User: The target is a DUF3299 domain-containing protein from Motiliproteus.

Target sequence: MKVSSGLAKCLITAGVLLSTLLPSLSYAVDEVRALDWNDLMPAGFSDEALFADYDVSSFDDGDPEGQRRYEEFQEILQSAPVIESLDGQLISLPGFALPLEGDYEATSLFLLVPYFGACIHVPPPPSNQIVLVRADPGVKIETLFAPVKVSGRIRIESTDTGIAHAGYTMDLTNIETIEDF

Starting minibinder: HEERRRILEELEELLEEIKELMQREDVDIKEVFKRAKRLIKKIIEEVDDEEVREFLEFLLEMFEESHSKRALERVYKVLQSFIRWYGGEEEQ

Co-folded model of the target and the binder:
Amino acid sequence: MKVSSGLAKCLITAGVLLSTLLPSLSYAVDEVRALDWNDLMPAGFSDEALFADYDVSSFDDGDPEGQRRYEEFQEILQSAPVIESLDGQLISLPGFALPLEGDYEATSLFLLVPYFGACIHVPPPPSNQIVLVRADPGVKIETLFAPVKVSGRIRIESTDTGIAHAGYTMDLTNIETIEDF
Amino acid sequence: HEERRRILEELEELLEEIKELMQREDVDIKEVFKRAKRLIKKIIEEVDDEEVREFLEFLLEMFEESHSKRALERVYKVLQSFIRWYGGEEEQ
Repeated sequence: MKVSSGLAKCLITAGVLLSTLLPSLSYAVDEVRALDWNDLMPAGFSDEALFADYDVSSFDDGDPEGQRRYEEFQEILQSAPVIESLDGQLISLPGFALPLEGDYEATSLFLLVPYFGACIHVPPPPSNQIVLVRADPGVKIETLFAPVKVSGRIRIESTDTGIAHAGYTMDLTNIETIEDF
Repeated sequence: HEERRRILEELEELLEEIKELMQREDVDIKEVFKRAKRLIKKIIEEVDDEEVREFLEFLLEMFEESHSKRALERVYKVLQSFIRWYGGEEEQ
């Protein structure tokens, strides 16, 4: 009675082949990670606590102490810690687009910020809450502070744009307008 | 077309007033803010573009909160960007 031995070999061989195919399928696609602004803020850093400690309305340009406090506050905002492990990741992030270069039909550089009016309001957001987005080719942004969801590779890169200091950059791969933001 | 151009001219006038005052030390910064707020309110009454109105109303809110040179400099940069971006539609 040798027939059952051959069937056992065939079943074992078929099982092994199926097992080797399943792992291959799990590596097919590099997926976009959906993030929000808190995901860009390291644990132990709190923009709420920072703004509570610094009353911007009390800063006075003519007062040496007011000028010193403003400069101290500005340094903290511009040097906000970043999450190093995000470097090179493909992410999506909802926010408001503030164009820097181009026009509404072909914007090539814009800031993504967490709320309408950021960077106009004093103080600006911390640098870890500002992403400098590069679009090549340029993209259509129809209004200032357009609510959008951007996708792309995020980088750890500190940039002074004159309006604000960004702690992250992104090479844009996709942008969507958010109608009900 | 005519309203957009008029709005641009008024915003460019405001931008130039801010620029001049940022360069001078003999002008009261509170008076600069007072004049800027007055011009913005006039534009808001005349504009028929909701996006421009919302932007200008936000600028007014900022001017009520702060009269610092840093606030003025920031408003100048953002207003300059808005004028360039808003005016880009006229390039036909």

Model: None of these binders has been made or tested, so every structure and binding effect is a prediction.

User: What do L59F and E89R do to the binder?

Model: The design ranks about level with the start, which remains the baseline. Binder Leu59 only grazes target Ile120, and Glu89 has no stable partner. The variant cannot be placed reliably, so its contacts are unknown.

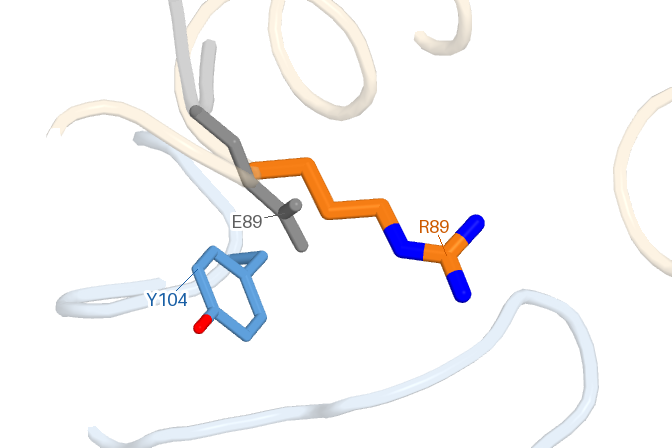
E89R near target Tyr104, with the old side chain gray, the new one orange and the target's residues blue. Here and below, any dashes link polar atoms that lie close in one sampled model; the discussion ignores those that don't recur across predictions.

User: What about F58G with W85F?

Model: Computed binding hardly moves, and neither change is kept. In the binder's third helix, Phe58 lies against target Phe116, Gly117, Ile120 and His121, contacts that glycine largely gives up. In the fourth helix, Phe85 retains tryptophan's contacts with target Pro99, Tyr104 and Leu144, but loses Asp103 and Thr143. The pose shifts, and a new hydrogen bond from binder Glu61 to target His121 may help compensate.

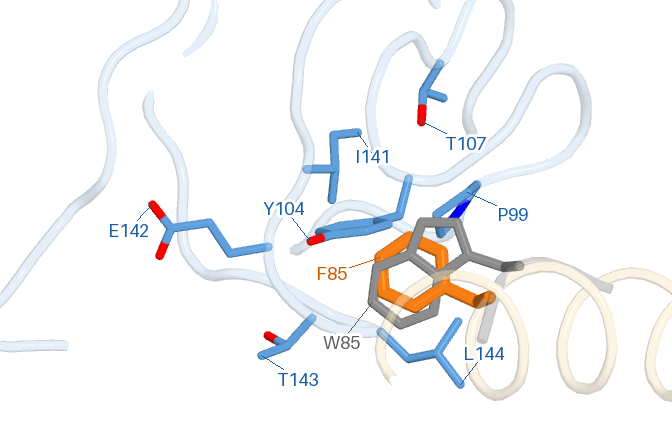
W85F beside target Pro99, Tyr104 and Leu144.

User: And I29A?

Model: It is predicted to be harmless, and the baseline stays. Binder Ile29, in the second helix, makes no lasting target contact, though the variant's pose is uncertain.

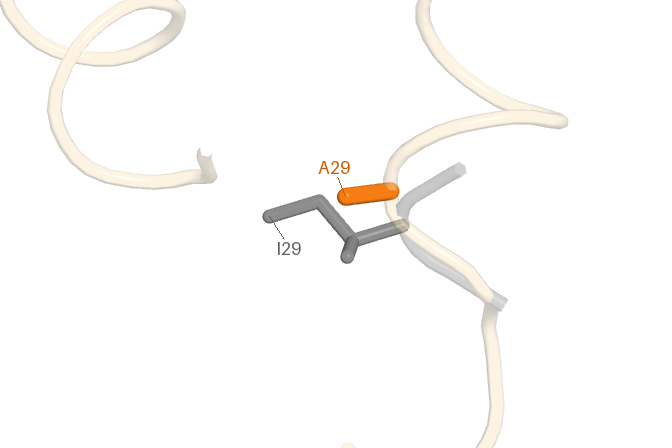
I29A, with no target residue near enough to draw.

User: How do E65I and R74E fare?

Model: This design ranks lower and is dropped. Binder Glu65, in a loop, hydrogen-bonds to target His121, while Arg74, in the fourth helix, bonds to the backbone of target Cys119 and Ile163. Isoleucine's side chain cannot hydrogen-bond, and glutamate cannot donate as arginine does. Either loss could matter, but there is no dependable pose to check.

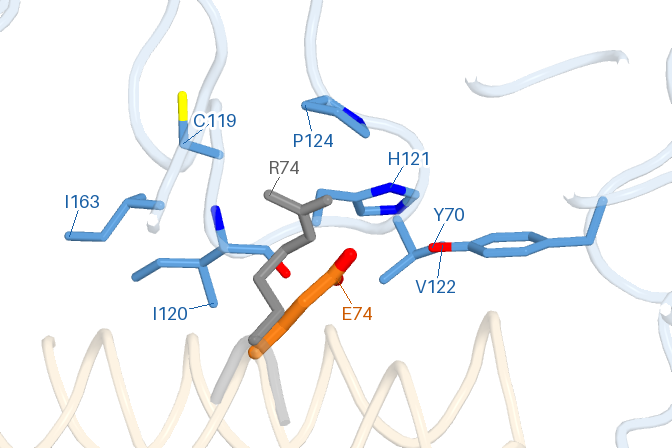
R74E laid onto the earlier pose, near target Cys119, Ile120 and Ile163.

User: What does F58I do alone?

Model: Computed binding stays about the same, as does the baseline. Binder Ile58 keeps target Phe116 and Ile120, trading Gly117 and His121 for Phe145. This greasy patch apparently does not require an aromatic ring.

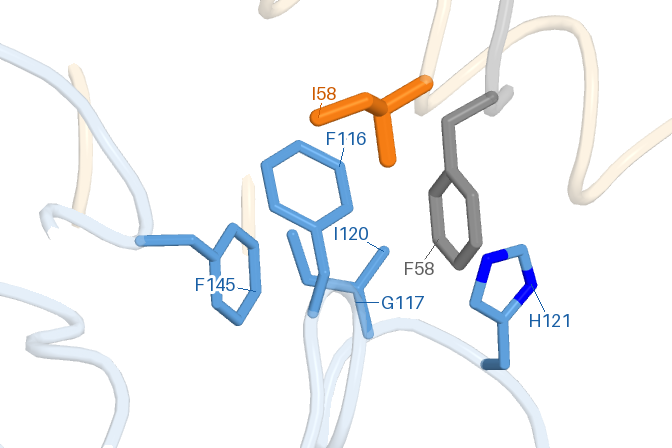
F58I among target Phe116, Ile120 and Phe145.

User: And E51T with S81Y?

Model: The ranking is essentially unchanged, so neither is adopted. Binder Glu51 only brushes target Thr143, whereas threonine rests against it and bonds to the Glu142 backbone. Binder Ser81 skims target Pro99, whereas tyrosine reaches Leu100 and Ile163 and bonds to the Thr161 backbone. Why these additions bring no gain is unclear.

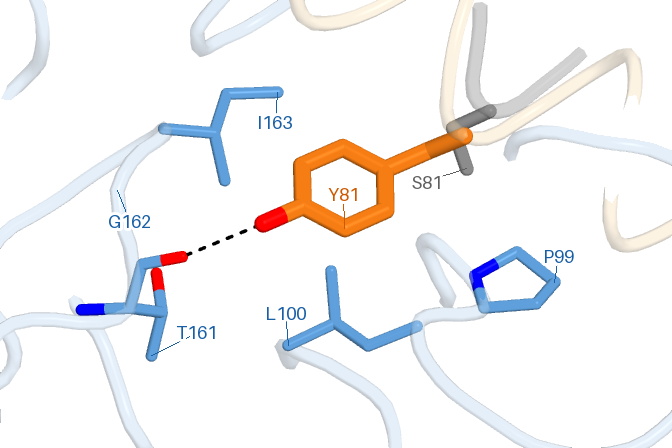
S81Y near target Leu100, Thr161 and Ile163.

User: What happens with F55L and G88Y?

Model: The pair is predicted to be neutral and is not kept. Binder Leu55, in the third helix, preserves phenylalanine's hydrophobic contact with target Leu144. Tyr88, like the glycine it replaces, scarcely reaches target Asp103.

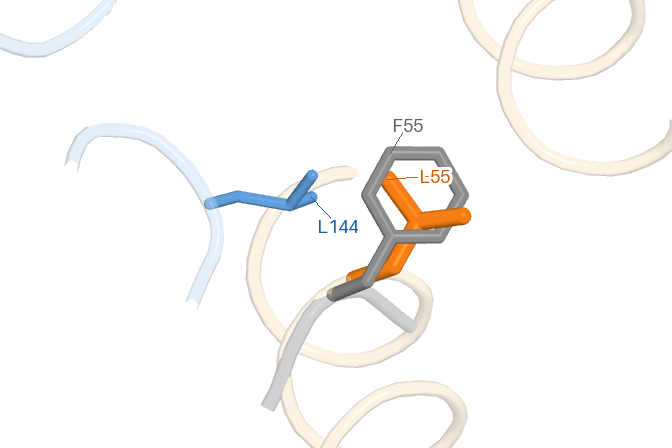
F55L by target Leu144, with the old binder laid onto the new pose.

User: How about E65L and S68A?

Model: Computed binding goes down, so the baseline holds. The binder's loop loses Glu65, which bonds to target His121, and Ser68, which lightly touches target Asp61. Losing that bond is a plausible cause, but the pose is unreliable and the changes are not separated.

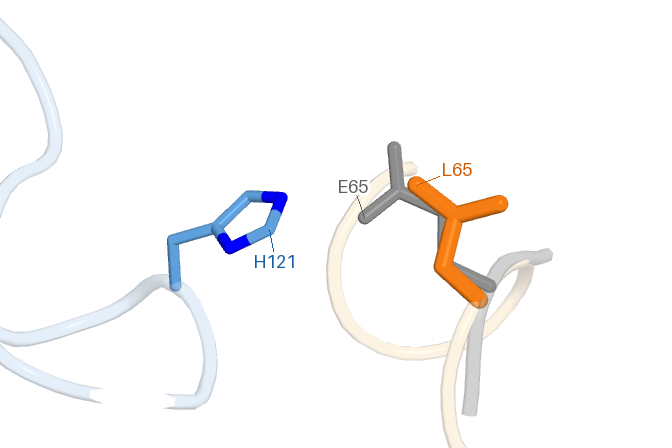
E65L laid onto the earlier pose, beside target His121.

User: What do R74H and S81I give?

Model: A better predicted binder, which becomes the baseline. Binder His74 bonds to the backbone of target Cys119 and Ile120, where arginine bonds to Cys119 and Ile163, and it sits against Val122 and Ile163. Binder Ile81 covers target Leu100 and Ile163, a hydrophobic surface that serine misses. Tyrosine reaches it too without a gain, so that contact alone may not suffice, and neither change can be credited separately.

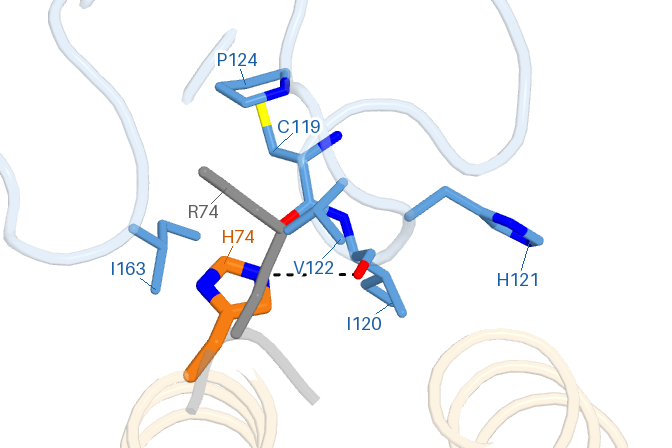
R74H beside target Cys119, Ile120, Val122 and Ile163.

User: And S68K with H74E?

Model: Together they are predicted to be harmful and are discarded. Binder Lys68 loses serine's contact with target Asp61. Glu74 still touches target Ile120 but forms neither of histidine's backbone bonds. Both designs with Glu74 rank lower, suggesting that this backbone prefers a hydrogen-bond donor, though each carries another change.

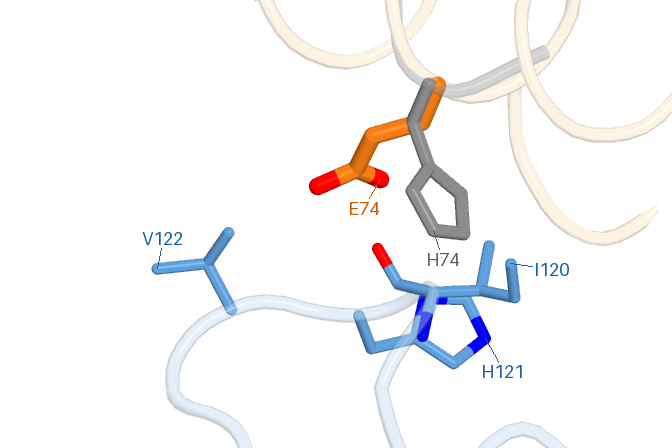
H74E near target Ile120, His121 and Val122, with the old binder laid onto the new pose.

User: What about F58L?

Model: It ranks far higher and is the new baseline. Binder Phe58 at this stage touches target Phe116 and Phe145, and leucine adds Ile120. Yet isoleucine reaches the same residues without a gain on the starting baseline, so contacts alone don't explain the jump. Leucine's shape, its preference for helices or the intervening changes may contribute.

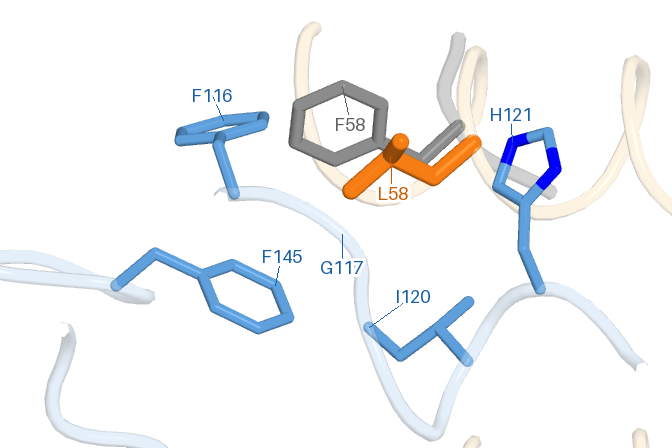
F58L among target Phe116, Ile120 and Phe145.

User: How does E65I do when paired with F82L?

Model: The design is a poorer predicted binder and is set aside. Binder Glu65 now only grazes target His121 and Val122, and isoleucine does little more, so a lost His121 bond cannot explain this drop. Binder Phe82, in the fourth helix, presses against target Leu144, which the smaller leucine hardly reaches. Binder Trp85 also loses its bond to target Thr107. Looser packing here may be responsible.

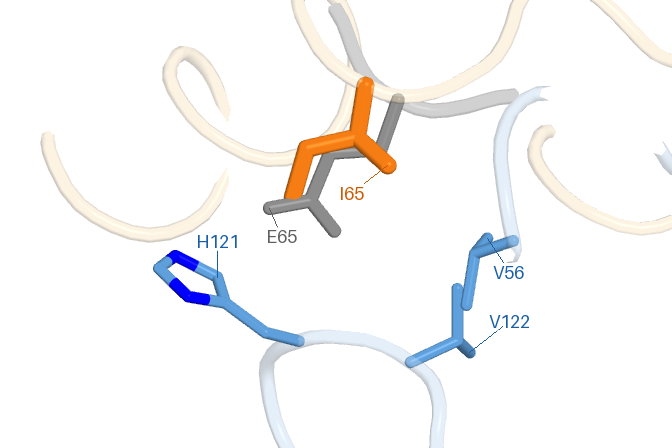
E65I near target Val56, His121 and Val122.

User: And H67R with W85N?

Model: Computed binding falls sharply, and both are dropped. Binder Trp85 spans target Pro99, Asp103, Tyr104, Ile141, Thr143 and Leu144 and bonds to Thr107, while asparagine retains only Tyr104 and Leu144. In the binder's loop, His67 has no steady partner and arginine just brushes target Asp61. Losing the large ring is the likelier cause, consistent with phenylalanine being tolerated earlier.

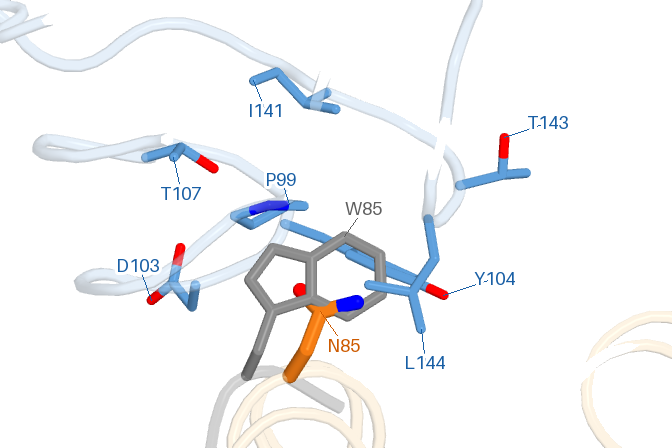
W85N among target Pro99, Tyr104, Thr107 and Leu144.

User: What does R70E do?

Model: The ranking barely changes, and the baseline stands. Binder Arg70, in the fourth helix, bonds to target Gln67 and leans on target Tyr70. Glutamate does neither, so these contacts seem dispensable.

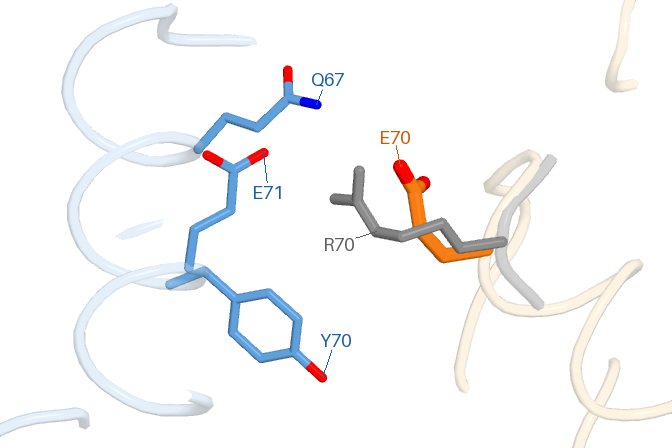
R70E near target Gln67, Tyr70 and Glu71.

User: What about M62N and S68V?

Model: Computed binding goes up, and both join the baseline. Binder Met62, in the third helix, rests against target His121 and Val122. Asparagine keeps His121 and adds hydrogen bonds to the Ile120 and Val122 backbone, a job its amide suits. Where binder Ser68 only skims target Asp61, valine nestles against target Phe59, Asp60, Asp61 and Tyr70. Binder His67 also gains a backbone-to-backbone bond with target Phe59. Either change, or both, could drive the gain.

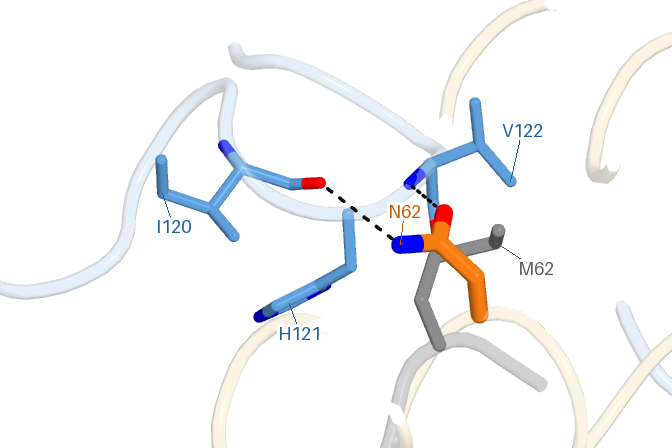
M62N beside target Ile120, His121 and Val122.

User: And N62Q?

Model: It ranks lower, so asparagine stays. Binder Gln62 still touches target His121 but loses both backbone bonds, and binder His67 loses its own to target Phe59 and Asp61. The extra methylene probably carries the amide out of register.

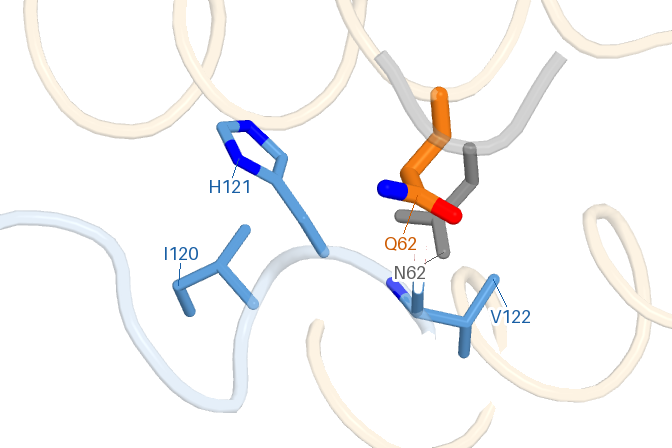
N62Q beside target Ile120, His121 and Val122.

User: What does F55H do?

Model: It makes a much poorer predicted binder and is not kept. Binder Phe55 lies against target Ile120 and Leu144. Histidine keeps Leu144 and bonds to its backbone, but loses Ile120, while binder Glu51 loses its own bond to that backbone. Since leucine is tolerated earlier, the site seems to need hydrophobicity more than a ring.

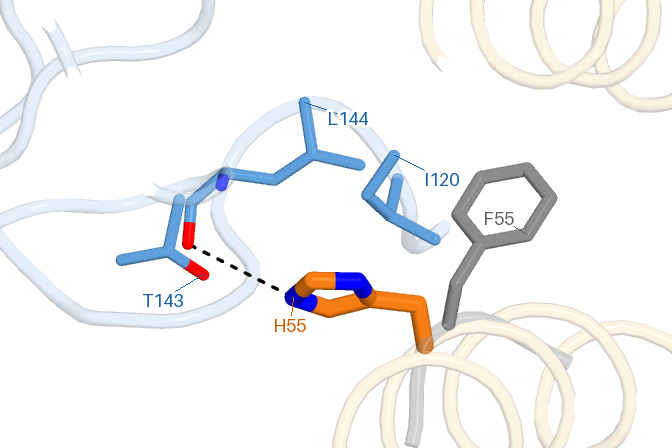
F55H near target Ile120, Thr143 and Leu144.

User: Which design is best overall?

Model: The one carrying F58L, M62N, S68V, R74H and S81I. It ranks far higher than the start, and its interface is confidently predicted.

Final sequence: HEERRRILEELEELLEEIKELMQREDVDIKEVFKRAKRLIKKIIEEVDDEEVREFLELLLENFEESHVKRALEHVYKVLQIFIRWYGGEEEQ

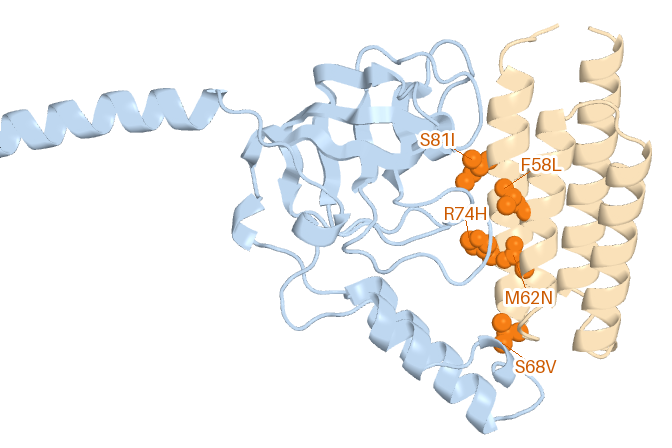
The whole final complex, with the target pale blue, the binder pale orange and side chains that differ from the start as orange spheres.

User: What does this target want from a binder?

Model: The predictions favor hydrophobic cover for its nonpolar patches. That means binder Leu58 against target Phe116, Ile120 and Phe145, binder Phe55 and Phe82 against target Leu144, and a large aromatic such as binder Trp85 across target Pro99 and Tyr104. Binder Ile81 by target Leu100 and Ile163, and binder Val68 by target Phe59 and Tyr70, also appear suitable, though each arrives with another change.

The target's backbone from Cys119 to Val122 seems to want well-placed hydrogen-bonding partners, supplied by binder Asn62 and His74.

On the binder, the predictions argue against histidine at 55 and glutamine at 62. Less certainly, because these changes come in pairs, they also disfavor a small polar residue at 85, glutamate at 74, a smaller side chain at 82 and hydrophobic replacements for Glu65.